The target was the CRISPR type III-B/RAMP module-associated protein Cmr5 from Clostridiaceae.

Target sequence: MPNNAQIIEKVNELIELCNKNGYWQRRNKVGSSNIRGVASAIQNAECFKEVELYIKYKEAKRNGWDERIGTVTFANKILNHLNYLTNNIQEEKEKLQIASKYFGYLYWAVYTYNKD

Starting minibinder sequence: MIKLTEKTIKTLESAKGKTPEEYLNEVRDAIRSAGGDNEKAAKEVKKLAKEYGVKPPELASIFLKVLAEVSSQ

Predicted structure:
């Protein structure tokens, strides 16, 4: 079970990759409300596979989820982080908790971009 | 050790006469004072960044780095 600092460090990897690639200056970047929407969907999910499919669905709709940040898309980097963090976990409830924490930390980090 | 970009260091020093460590200590204080309320912490860190001219892209990374630091103590 990863501790909170380990989850935060993975979120920061995403943030730094986004910073390096000018992601936050793009017109179609994923915004904080979109991140909150995914966090809400995770709360209603019954298994981790639903979370993966929802993120892939978001990528398919584009809207910044399909934007490349180096060699990966925004969505794919998140999926890679979630799979890494959940790799040795069997219980679906624990996987969902990790995903929920990841998106919570991501929401608060992206919140710092908000005006006001 | 948390490192700031040269651009941010110049901004802190020229605008406010602050060292990078003085700024980071204020960020630490804000996060600790929030007592685990990360939305409150993010709001306070954002206020500090506005005061010192730290821009959003770097601000998010600084916030997460300090949050991870405090969380691992």
């Amino acid at each position: 079970m990863p501790n909170n600092a380990q989850i935060i460090e993975k979120v920061n990897e995403l943030i730094e990759l986004c910073n390096k690639n000018g992601y936050w200056q793009r017109r179609n970047k994923v915004g904080s409300s979109n991140i909150r929407g995914v966090a809400s969907a995770i709360q209603n999910a019954e298994c981790f596979k639903e979370v993966e499919l929802y993120i892939k669905y978001k990528e398919a709709k584009r809207n910044g989820w399909d934007e490349r940040i180096g060699t990966v898309t925004f969505a794919n980097k998140i999926l890679n982080h979630l799979n890494y963090l959940t790799n040795n976990i069997q219980e679906e409830k624990e996987k969902l908790q990790i995903a929920s924490k990841y998106f919570g930390y991501l929401y608060w980090a992206v919140y710092t971009y908000n005006k006001d | 050790m948390i490192k700031l970009t040269e651009k941010t260091i110049k901004t802190l020093e020229s605008a406010k006469g602050k060292t990078p460590e003085e700024y980071l200590n204020e960020v630490r204080d804000a996060i600790r004072s929030a007592g685990g309320d990360n939305e409150k912490a993010a709001k306070e860190v954002k206020k500090l960044a506005k005061e010192y001219g730290v821009k959003p892209p770097e601000l998010a990374s600084i916030f997460l780095k300090v949050l991870a630091e405090v969380s691992s103590q």

Every structure here was modeled, and every statement about binding is a prediction drawn from those models, not a measurement.

## Step 1: L59F

The first replacement, L59F, enlarged a leucine on binder helix 4 that rested against target T112. The modeled complex suggested that it loosened binding, so the starting design remained the parent, the best design so far. F59 still met T112, but binder A60 lost contact with target A109, perhaps because the ring nudged the helix away.

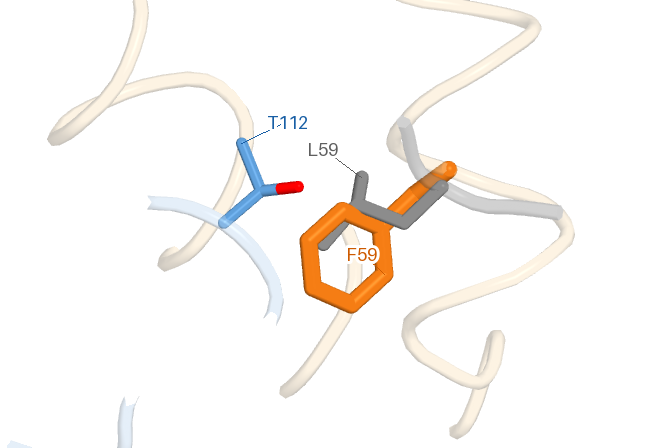
L59F beside target T112, with the old side chain in gray, the new one in orange and target residues in blue. In every panel, a dashed line is a polar contact in that particular model; the text counts only contacts that most of the models share.

## Step 2: A42L

On binder helix 3, A42L replaced an alanine that only grazed target W108 and Y111. Predicted affinity decreased, and the parent was kept. L42 reached target W108, Y111 and T112, and binder K46 gained a salt bridge to target D116. However, binder K43, K46 and F63 lost their packing on Y111, T112 and W108, respectively, suggesting that leucine crowded out its neighbors.

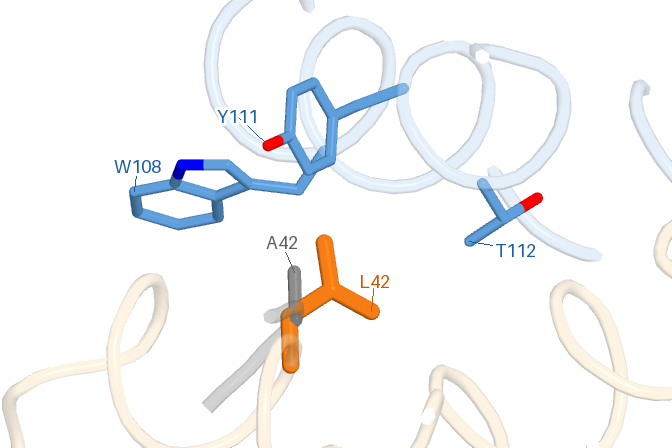
A42L with target W108, Y111 and T112.

## Step 3: E39N/K46L

E39N/K46L changed a glutamate that brushed target W108 and a lysine that lay against target T112 and hydrogen-bonded to the backbone of target N114. The computed outcome was a loss of binding, and the pair was dropped. N39 packed against W108 and hydrogen-bonded to it, while L46 traded the lysine's contacts for target K115. That trade may have outweighed the new contacts at 39, though the effects were not separated.

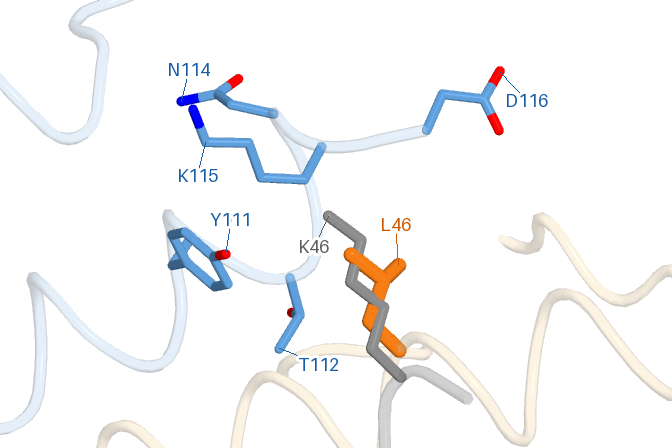
K46L with target Y111, T112, N114, K115 and D116.

## Step 4: K65N/A68M

In the parent, K65 formed a salt bridge with target E16 and A68 sat against target I8. Swapping in K65N/A68M was predicted to leave a far weaker binder, and neither replacement was retained. No reliable bound arrangement emerged, so the lost charge pair and the added bulk were only possible causes.

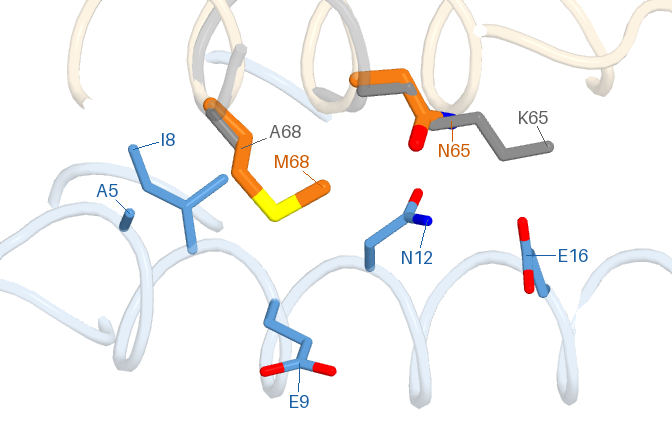
K65N/A68M with target A5, I8, E9, N12 and E16.

## Step 5: A68E

A68E put an acid in place of the same alanine next to target I8. With it applied, modeled binding was reduced, and the parent stood. E68 touched target A5, I8 and E9, but brought its negative charge close to that of E9. Repulsion probably cost more than the extra packing returned.

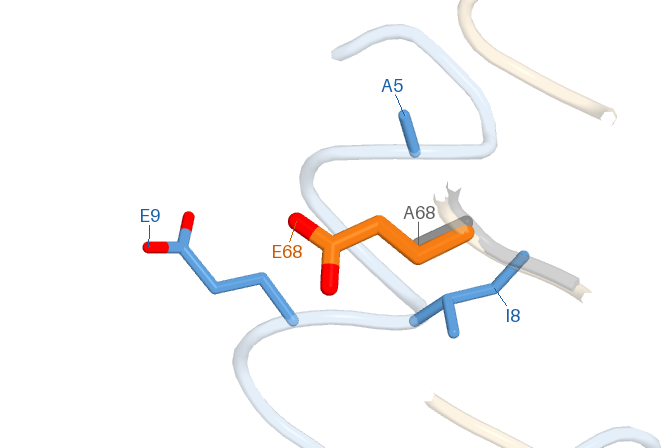
A68E with target A5, I8 and E9.

## Step 6: A60Y

A60Y placed a large aromatic residue where the binder's alanine had nestled against target A109 and Y113. Against the parent, the prediction was much weaker binding, and alanine stayed. The complex could not be modeled with confidence; one possibility was that the rigid ring and its hydroxyl did not fit there.

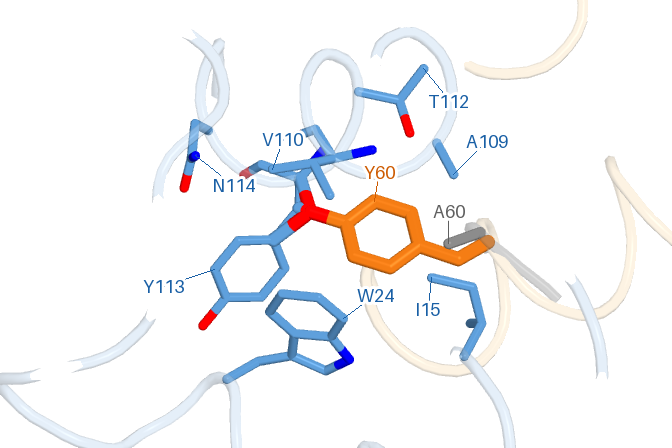
A60Y among target I15, W24, A109, V110, T112, Y113 and N114.

## Step 7: K43M/E58L

K43M/E58L removed two binder charges, a lysine lying on target Y111 and a loop glutamate that skimmed target N19. The model indicated looser binding, so both were discarded. M43 and L58 kept much the same contacts, and binder A42 gained packing on Y111. The contacts did not explain the loss.

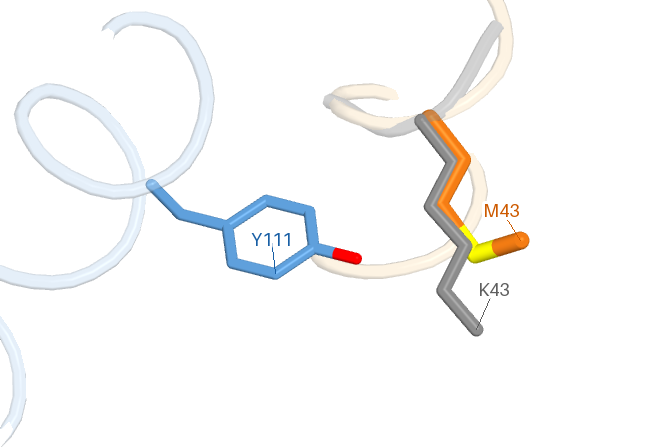
K43M beside target Y111.

## Step 8: N38V/K43W

N38V/K43W altered two helix 3 residues that leaned on target W108 and Y111, respectively. Affinity was expected to fall sharply, and the parent was unchanged. The binder's placement became uncertain. Branched valine suits helices poorly and tryptophan needs much room, so either could have contributed.

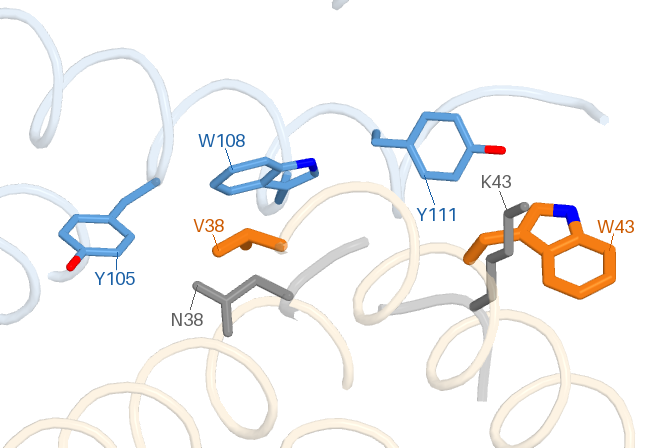
N38V/K43W with target Y105, W108 and Y111.

## Step 9: F63L

F63L shrank a helix 4 phenylalanine that pressed against target W108. The predicted result was a loss of binding, so phenylalanine remained. L63 still reached W108, but binder K46 lost its packing on target T112, as did binder L67 on target Y105. The larger ring may have helped seat both binder helices.

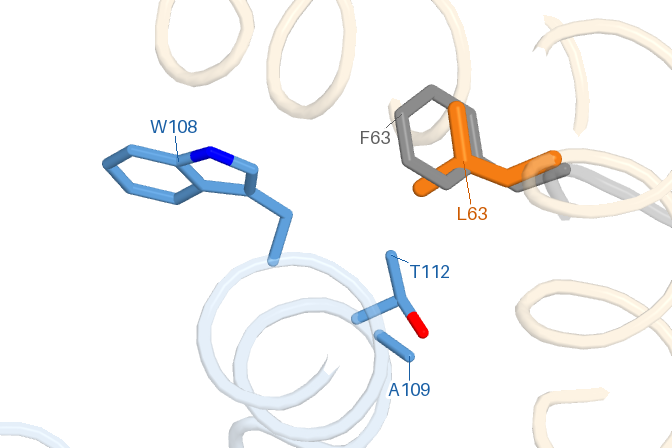
F63L with target W108, A109 and T112.

## Step 10: E39Q

E39Q exchanged the binder glutamate at the edge of target W108 for its neutral amide. The swap left a stronger predicted binder, which became the parent. Q39 packed against W108 and formed a hydrogen bond with it, suggesting that an amide suited this aromatic surface better than a charge. N39 had made the same contacts in step 3, which pointed to K46L as the likelier problem there.

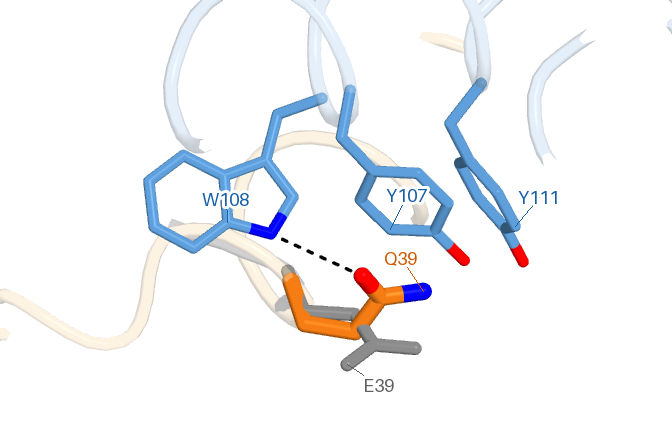
E39Q with target Y107, W108 and Y111.

## Step 11: L64N

L64N put a polar residue in place of a binder leucine surrounded by target I8, V11, N12, I15 and A109. With this replacement, computed binding was greatly reduced, and leucine was kept. N64 held only I8 and N12, and binder A68 lost contact with target A5. The amide probably left a largely hydrophobic patch poorly covered and was costly to bury.

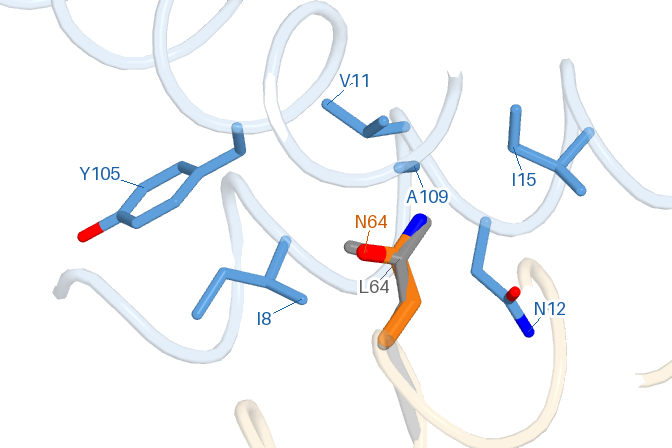
L64N among target I8, V11, N12, I15, Y105 and A109.

## Step 12: E58D

E58D shortened the binder loop glutamate that lightly touched target N19, preserving its charge. Compared with the parent, it was predicted to bind more strongly, and it was carried forward with E39Q. D58 itself only grazed target N19 and Y113. Elsewhere, binder A42 settled onto target W108, while Y113 gained packing from binder L59 and a hydrogen bond from the backbone of binder P57. The benefit seemed indirect, perhaps through a better-seated loop.

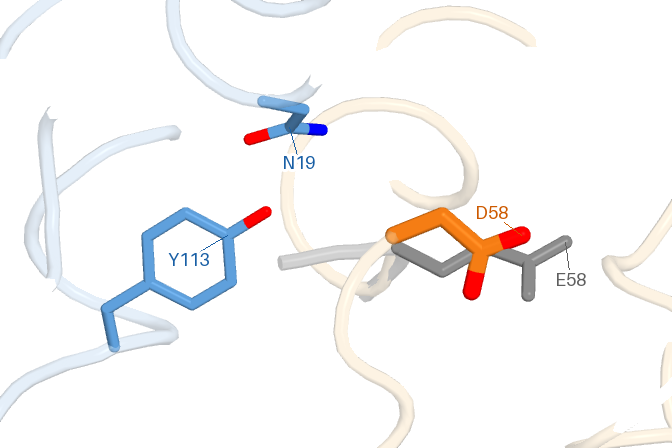
E58D with target N19 and Y113.

## Step 13: A42L/K55D

A42L/K55D enlarged the alanine now resting on target W108 and reversed the charge of a loop lysine that hydrogen-bonded to the backbone of target T112 and Y113. Modeling suggested far looser binding, and the pair was rejected. There was no trustworthy complex to inspect. A42L had already fared worse alone in an earlier parent, and aspartate could not donate lysine's hydrogen bonds, so both may have hurt.

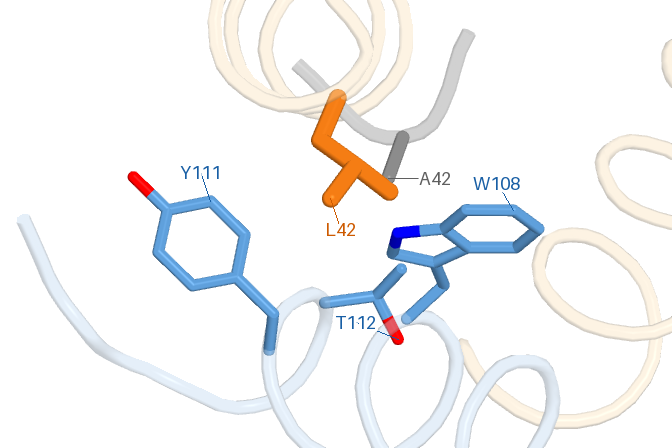
A42L shown against target W108, Y111 and T112.

## Step 14: P57L/S61Q

P57L/S61Q replaced the loop proline whose backbone bonded to target Y113 and a helix 4 serine that hydrogen-bonded to target N12 and E16. Predicted affinity dropped steeply, so the parent was retained. The new contacts could not be assigned reliably. Losing proline may have relaxed the loop, or glutamine may have been too long for serine's role.

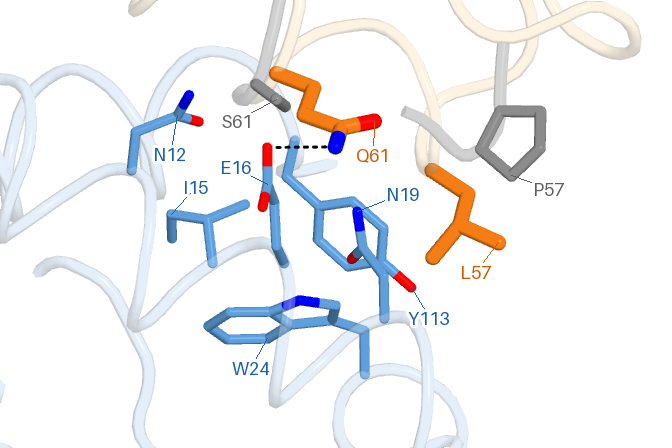
P57L/S61Q with target N12, I15, E16, N19, W24 and Y113.

## Step 15: L67I

L67I moved the branch point of a binder side chain that lay against target I8 and Y105. The modeled outcome was a large loss of binding, and leucine stayed. I67 scarcely reached I8 and no longer packed against Y105. Binder A42 also lost its packing on target W108, and the backbones of binder P57 and A60 lost hydrogen bonds to target Y113. A small change of shape apparently unsettled distant parts of the interface.

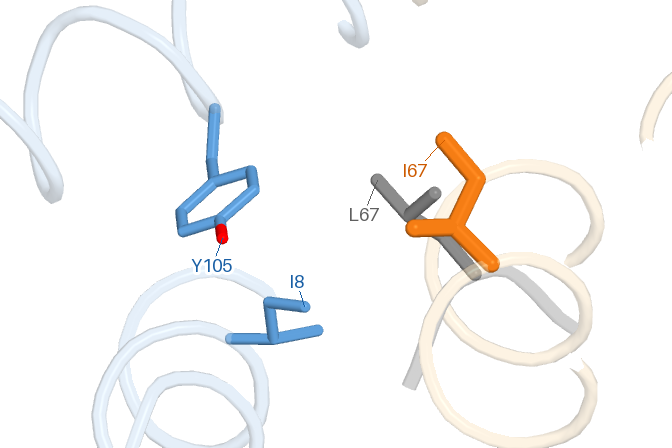
L67I with target I8 and Y105.

## Step 16: L59I/A60M

L59I/A60M changed neighbors on binder helix 4. L59 had rested on target T112 and Y113, while A60 had touched target I15, A109 and Y113, with a backbone hydrogen bond to the last. Swapping in the pair gave a stronger predicted binder, and both were adopted.

I59 kept leucine's partners, and M60 extended alanine's packing to target W24 and V110. Binder A42 and V45 gained contact with target Y111 and T112, respectively, although the backbone bonds from binder positions 57 and 60 to Y113 disappeared. Flexible methionine plausibly filled a hydrophobic recess that rigid tyrosine could not, but neither replacement was tested alone.

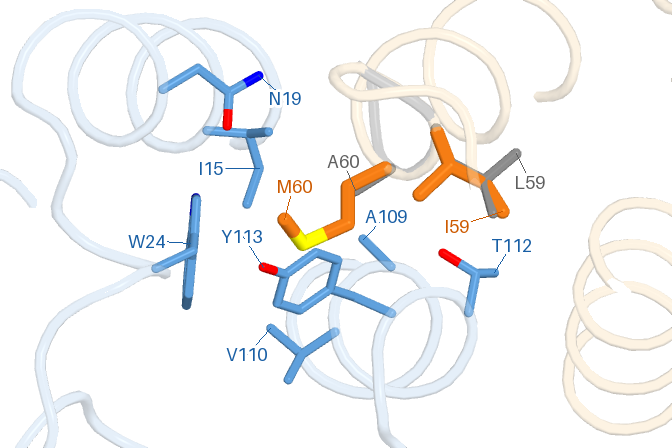
L59I/A60M among target I15, N19, W24, A109, V110, T112 and Y113.

## The resulting design

The best design carried E39Q/E58D/L59I/A60M. It was predicted to bind far better than the start, with a confidently modeled interface.

Final sequence: MIKLTEKTIKTLESAKGKTPEEYLNEVRDAIRSAGGDNQKAAKEVKKLAKEYGVKPPDIMSIFLKVLAEVSSQ

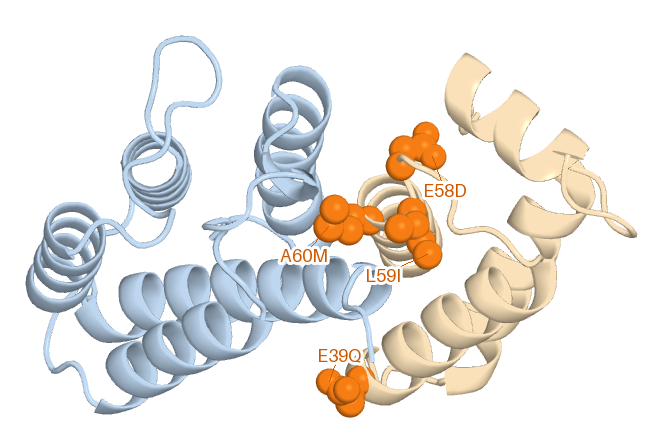
The whole final complex, with the target in pale blue, the binder in pale orange and the side chains of E39Q/E58D/L59I/A60M as orange spheres.

## What the target asked of a binder

The predictions favored a closely fitted hydrophobic face on binder helix 4: leucine at 64 against target I8, V11 and I15, leucine at 67 against target I8 and Y105, and phenylalanine at 63 against target W108. Isoleucine at 59 and methionine at 60 were favored as a pair, with methionine reaching target W24 and V110. Alongside, binder S61 and K65 supplied polar partners for target N12 and E16.

On binder helix 3, the models preferred a neutral amide at 39 beside target W108 and a small residue at 42. Binder K46 and loop residue K55 bonded to the target's backbone near its C-terminus, with K46 also pairing with target D116, and a short acid suited binder position 58.

The predictions argued against aromatic rings at binder positions 59 and 60, leucine at 42 or 63, a polar residue at 64, isoleucine at 67 and an acid at 68 near target E9. Paired replacements that removed interface lysines also fared worse, as did the pair that removed binder P57 and S61.